# Nanobody design against a Flavobacteriales arsenate reductase

Target, arsenate reductase from a Flavobacteriales bacterium (possibly a single domain): MHYEKSELTIIYNSKKSIDKKTLAIAQAISSNINRQDINEVRLSNTLFRLAVGKLNLKAKDIMDKSNPYYQENIKGRDPDIDSAYYMIMNNPALLKNPIALYKGKVVFCSTPSDVLKIC

Starting nanobody, numbered sequentially along the chain: QVQLVESGGGLVQPGGSLRLSCAASGFTGPILLMAWFRQAPGKEREGVSWLLTDNSFTTYVDSVKDRFTISRHNANNTVYLQMNMLKPEDTAIYYCAALPPDDDDDDDDYEDYWGQGTQVTVSS

Folding the sequences together gives this model.
């Protein structure tokens, strides 16, 4: 069924059931989903910078603070955006996902239904 | 056999109101999400409103906020769209859609469950 073709980008972890549910709900918003599975694709620097900028965050705040790498290497520090990007590229689980981007808006999805806030 | 049946469309003057209904039947498990879409002549089908069936969240496309309300009947899988302050640009065929419960590892085809549509015409 062809409906709403504006691109919705979702950065998600296909190994987490919560992230897969978030993707399923995102498909109720747009028929054009740019799936950025952190296990299979390299996150682009442009997309990363857009997400950090739109969320008005420090670079470390886009990271999962419960991740052991964060606790051992990032806690108490303030890496710049370039360093944060390379840390995430080397350890994709460090990224706090899912993140949805749509029509210039960006949302962290703490629950699957949070993706609907991007409407 | 899964069915979604819309009703309640019609012809109405600008500023008027209509209430659409969508009755869902035949699903083998609980429905996760129900939604209304619309398609105006010559345009692509667009989302209008979304409801999580556990009543935890509803949302709307900006053009209908504060005019349309999606709600659910507790006793069955019937969803309503109350449309107030109708405008000529709301003229469209309105479709109900449903996302069934999880259960598939590959969810590429949710919203395959669509009703036949009900016509809403707003004209002076």
């Amino acid at each position: 069924m062809h409906y709403e073709k504006s691109e919705l980008t979702i950065i998600y972890n296909s190994k987490k059931s919560i992230d897969k549910k978030t993707l399923a709900i995102a498909q109720a918003i747009s028929s054009n989903i740019n799936r950025q599975d952190i296990n299979e694709v390299r996150l682009s620097n442009t997309l990363f910078r857009l997400a950090v900028g739109k969320l008005n965050l420090k670079a470390k705040d886009i990271m999962d603070k419960s991740n052991p790498y964060y606790q051992e290497n990032i806690k108490g520090r303030d890496p710049d955006i370039d360093s944060a990007y390379y840390m995430i590229m080397n350890n994709p689980a460090l990224l706090k996902n899912p993140i949805a981007l749509y029509k210039g808006k960006v949302v962290f999805c703490s629950t699957p239904s949070d993706v609907l806030k991007i409407c | 056999q899964v069915q979604l049946v819309e009703s309640g469309g019609g012809l109405v003057q600008p500023g008027g109101s209509l209430r659409l209904s969508c009755a869902a039947s035949g699903f083998t498990g609980p429905i996760l999400l129900m939604a209304w879409f619309r398609q105006a002549p010559g345009k692509e089908r667009e989302g209008v409103s979304w409801l999580l069936t556990d009543n935890s969240f509803t949302t709307y496309v900006d053009s209908v906020k504060d005019r349309f309300t999606i709600s659910r009947h507790n006793a069955n899988n019937t969803v309503y769209l109350q449309m107030n302050m109708l405008k000529p640009e709301d003229t469209a065929i309105y479709y109900c859609a449903a996302l069934p419960p999880d259960d598939d590892d590959d969810d590429d085809d949710y919203e395959d469950y669509w009703g036949q549509g009900t016509q809403v015409t707003v004209s002076s």

All structures and binding effects here were computed rather than measured, and may be mistaken.

## Round 1: Y110->F

Y110->F, in the binder's CDR3, came out ahead in the prediction and became the baseline. The tyrosine had rested against target A24 and Q27, whereas phenylalanine lay against Y3, Q27 and A28. Losing the hydroxyl probably let the ring settle into a more hydrophobic spot. Elsewhere, binder E44 came close to the like-charged target E4.

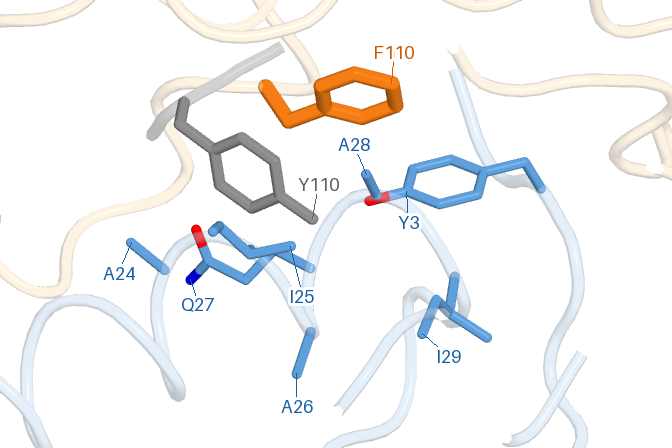
Y110->F near target Y3, A24, Q27 and A28, with the old side chain gray, the new one orange and target residues blue. Throughout, dashed lines are the polar contacts of just the one model drawn; a bond that most other predictions lack is treated as absent in the text.

## Round 2: L32->I

Predicted affinity increased with L32->I in CDR1, and the edit joined the baseline. Leucine had touched target I25, while isoleucine made no lasting contact with the target. The contacts therefore did not explain the gain.

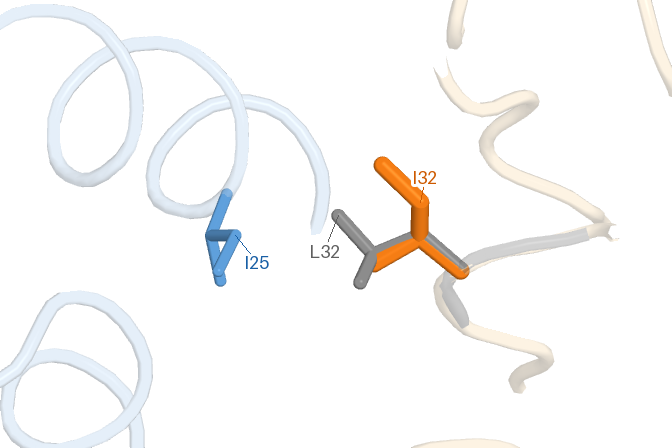
L32->I beside target I25.

## Round 3: P101->Q

P101->Q in CDR3 left predicted binding about the same and was not kept. Neither residue engaged the target consistently, which may be why a rigid ring could give way to a flexible polar side chain.

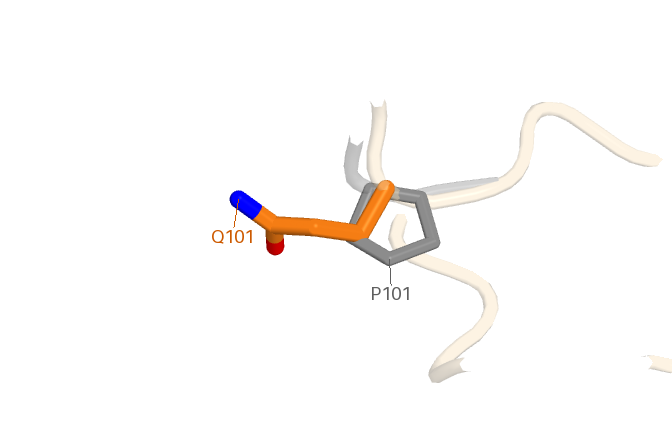
P101->Q, with no target residue near enough to draw.

## Round 4: T59->S

The CDR2 edit T59->S was predicted to diminish binding sharply, so threonine stayed. It had sat against target L116 and C119, and with serine the complex could not be modelled reliably. Serine retains the hydroxyl but lacks the methyl group, suggesting that this small piece of nonpolar surface mattered.

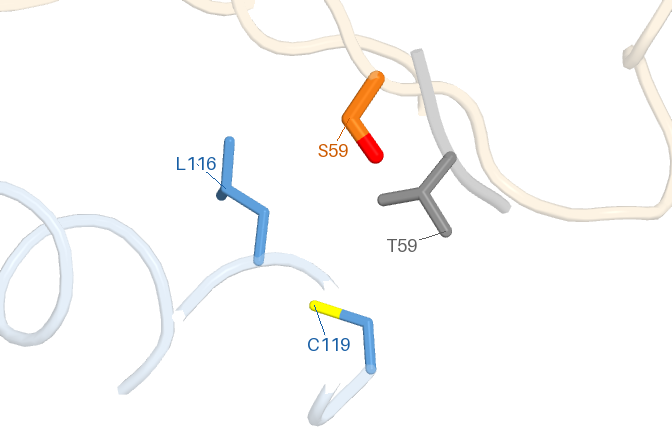
T59->S next to target L116 and C119.

## Round 5: F110->L

F110->L in CDR3 underperformed badly in silico and was discarded. Leucine still reached target Y3 and A28 but lost Q27. Hydrophobicity alone seemed insufficient, perhaps because a branched side chain could not span the surface that the flat ring covered.

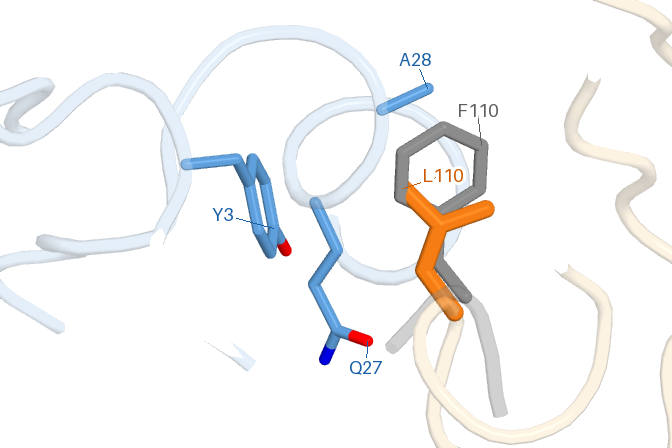
F110->L among target Y3, Q27 and A28.

## Round 6: F57->Y and F110->N

Combining F57->Y in CDR2 with F110->N in CDR3 came out far behind in the prediction, and the pair was dropped. F57 had leaned on target L116 and K117, and F110 on Y3, Q27 and A28, but the variant had no dependable binding mode. A small polar amide seemed a poor substitute for the ring at 110, although this round could not separate the edits.

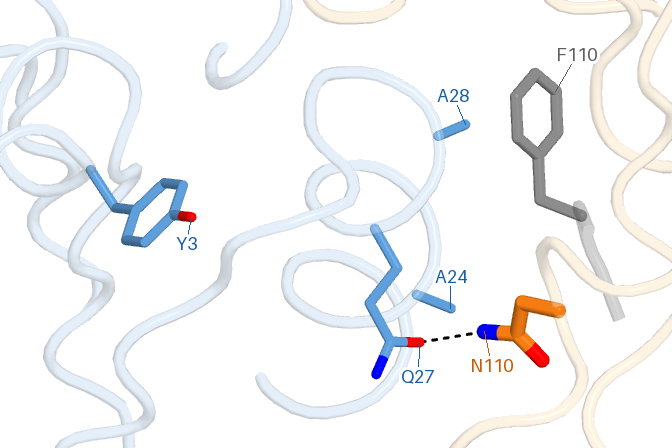
F110->N with target Y3, A24, Q27 and A28.

## Round 7: L52->F

Predicted affinity decreased steeply with L52->F in CDR2, leaving the baseline unchanged. Leucine had fitted against S113 and L116 on a target helix. With phenylalanine, the placement of the binder became uncertain, possibly because the larger, rigid ring crowded that helix.

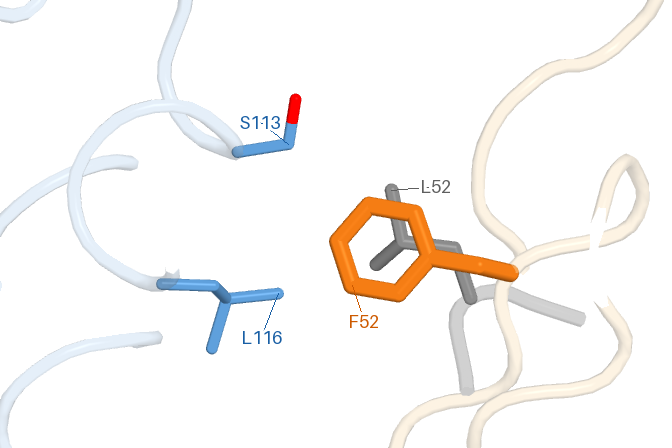
L52->F facing target S113 and L116.

## Round 8: D107->E

D107->E in CDR3 performed about level with the baseline in silico and was not adopted. Aspartate had only grazed target Q27, while the longer glutamate formed a backbone hydrogen bond to Q27 and a salt bridge with target R35. Such polar contacts compete with water, which may explain why they brought no clear gain.

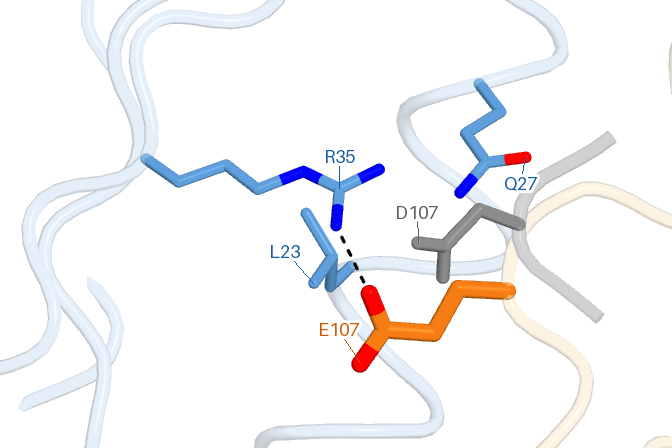
D107->E near target L23, Q27 and R35.

## Round 9: D109->G

With D109->G, also in CDR3, predicted affinity held roughly steady, and the baseline kept its aspartate. Both residues merely brushed target Q27, so the acidic side chain apparently contributed little.

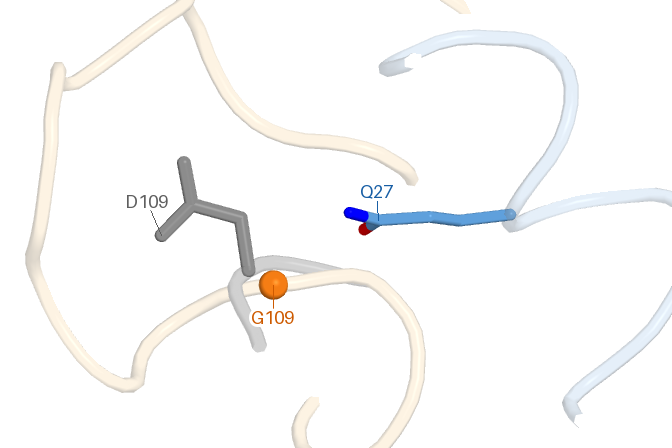
D109->G beside target Q27.

## Round 10: D107->S

D107->S made little difference to predicted binding and was set aside. Serine, like aspartate, made only glancing contact with target Q27. Together with round 8, this suggested that neither length nor charge mattered much at this CDR3 position.

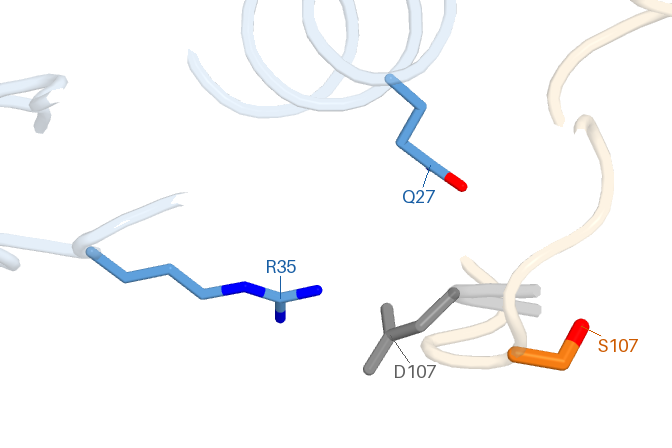
D107->S near target Q27 and R35.

## Round 11: L99->I

L99->I in CDR3 fell far behind in the prediction and was rejected. Leucine had contacted target I25, but isoleucine met A28 instead, and binder L33 lost its own contact with A28. Moving the branch closer to the backbone probably disturbed the fit of neighboring side chains against this helix.

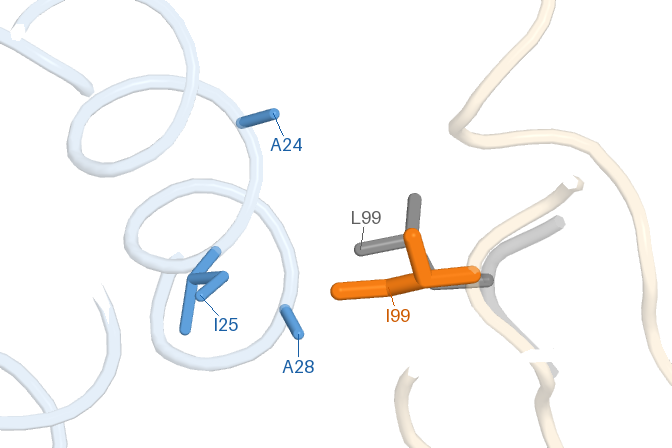
L99->I against target A24, I25 and A28.

## Round 12: F110->K

The CDR3 edit F110->K was predicted to diminish binding greatly and was not carried forward. Phenylalanine had bridged target Y3, Q27 and A28, whereas the lysine variant yielded no trustworthy complex. A flexible, charged side chain was likely ill suited to this largely nonpolar spot.

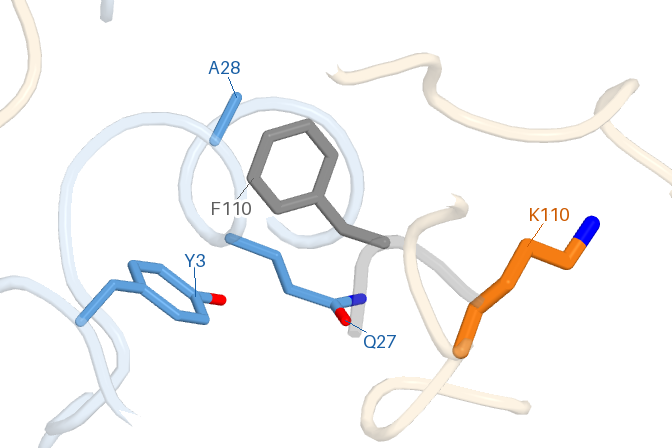
F110->K near target Y3, Q27 and A28, with the variant laid onto the earlier design's pose.

## Round 13: D107->E and F110->Y

Together, D107->E and F110->Y in CDR3 underperformed by a wide margin in silico, and neither was kept. Residue 107 went from grazing target Q27 to grazing K20. Tyrosine at 110 touched only A24, giving up Y3, Q27 and A28. Since D107->E alone had been neutral and tyrosine had trailed phenylalanine in round 1, the restored hydroxyl was the likelier cause, though the edits may have interacted.

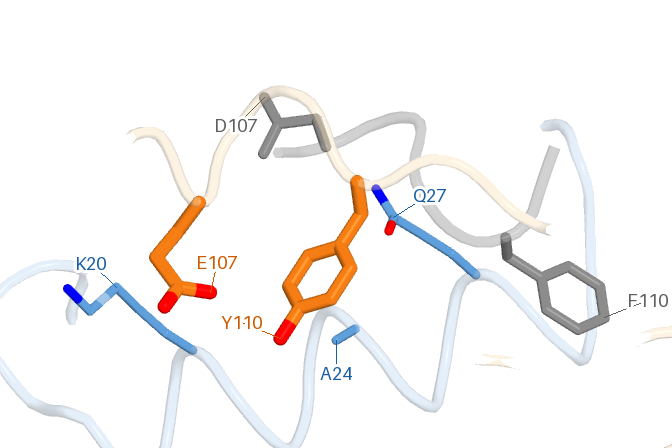
F110->Y and D107->E near target K20, A24 and Q27, with the old binder laid onto the new pose.

## Round 14: F110->Q

Predicted affinity decreased heavily with F110->Q in CDR3, so phenylalanine remained. Glutamine held none of the ring's contacts with target Y3, Q27 and A28, and binder E44 also came away from target K5. A polar side chain here apparently failed to anchor the loop, with effects reaching the framework.

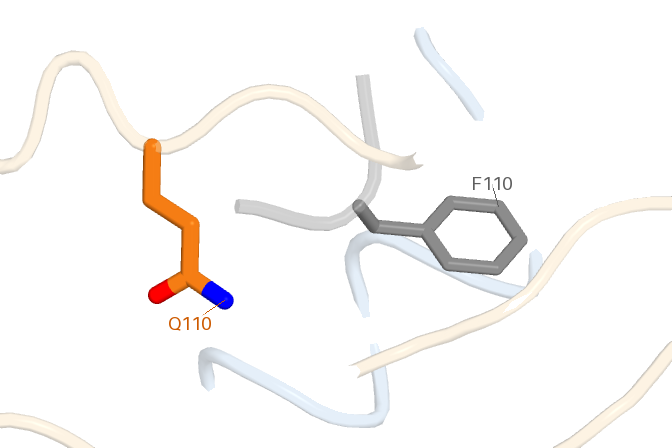
F110->Q, with the old binder laid onto the new pose and no target residue close enough to draw.

## Round 15: F57->Y and D108->N

F57->Y in CDR2 and D108->N in CDR3 jointly outperformed the baseline in silico, and both were carried forward. Tyrosine kept the contact with target L116 but not K117, and binder L52 gained one with target I25.

D108 had formed a salt bridge with target R35 in the starting design but by now only skimmed Q27. Asparagine sat more fully against Q27, perhaps because a neutral amide is easier to shield from water. Neither edit was tried alone, so the credit could not be divided. The result did point to F110->N as the likelier problem in round 6.

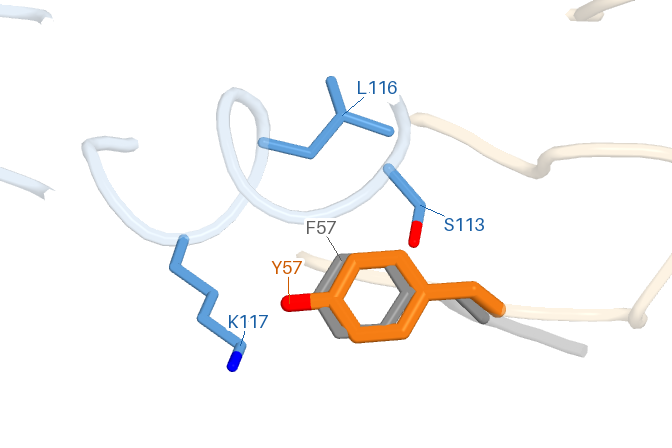
F57->Y near target S113, L116 and K117.

## Round 16: L52->A and N108->Y

L52->A in CDR2 with N108->Y in CDR3 came out far behind in the prediction, and the baseline stood. Alanine lost target I25 and scarcely reached S113 and L116. Tyrosine replaced asparagine's firmer contact with Q27 by faint ones with A24 and Q27.

Binder D54 and N55 gained hydrogen bonds to target S113, and Y57 met K117. However, L33 left target A28, and E44 moved away from target E4, losing a backbone hydrogen bond along with the like-charge contact. A cavity at 52, extra bulk at 108, or both may have shifted the binder.

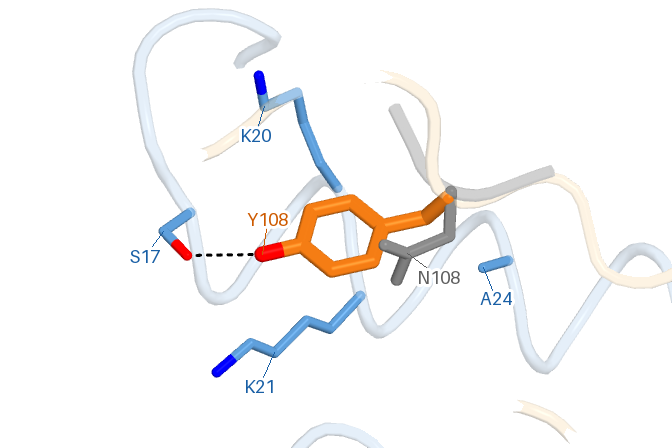
N108->Y near target S17, K20, K21 and A24, with the old binder laid onto the new pose.

## Final design and target preferences

The best design was the baseline from round 15, carrying L32->I, F57->Y, D108->N and Y110->F. It came out far ahead of the start in the prediction, with a confidently modelled interface.

Final sequence: QVQLVESGGGLVQPGGSLRLSCAASGFTGPIILMAWFRQAPGKEREGVSWLLTDNSYTTYVDSVKDRFTISRHNANNTVYLQMNMLKPEDTAIYYCAALPPDDDDDDNDFEDYWGQGTQVTVSS

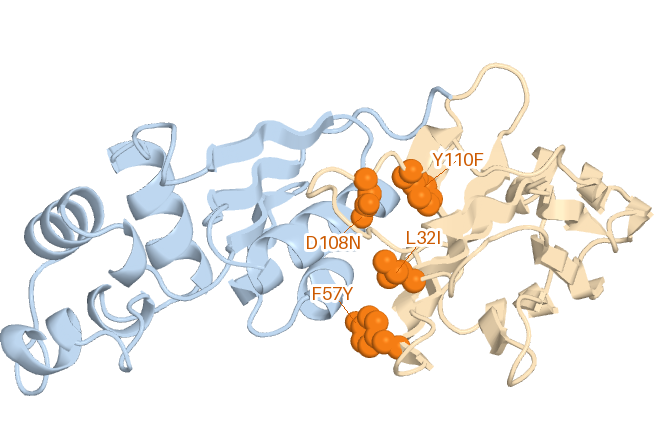
The final complex, with the target pale blue, the binder pale orange and side chains that differ from the start as orange spheres.

The predictions favored close, mostly hydrophobic contact with the target helix bearing I25, Q27 and A28. Binder F110 linked that helix to target Y3, and an aromatic ring without a hydroxyl suited it best. Leucine was preferred to isoleucine at 99, against I25, while the reverse held at 32 for unclear reasons.

Around target S113, L116 and C119, the predictions favored medium-sized leucine at binder 52 and methyl-bearing threonine at 59. Y57 beside L116 and N108 beside Q27 were supported only as a pair.

Other binder residues carried the interface but were never edited. L33 and W50 covered target A28 and L116, with W50 also hydrogen bonding to the A28 backbone. Framework F37, E44, R45 and W114 held the target's N-terminus through contacts around Y3 and hydrogen bonds to its backbone.

Binder positions 101, 107 and 109 tolerated the changes tried, and a salt bridge from 107 to target R35 added no clear benefit. The predictions argued against polar, charged or aliphatic replacements at 110, phenylalanine at 52, serine at 59, isoleucine at 99, and shrinking 52 while enlarging 108.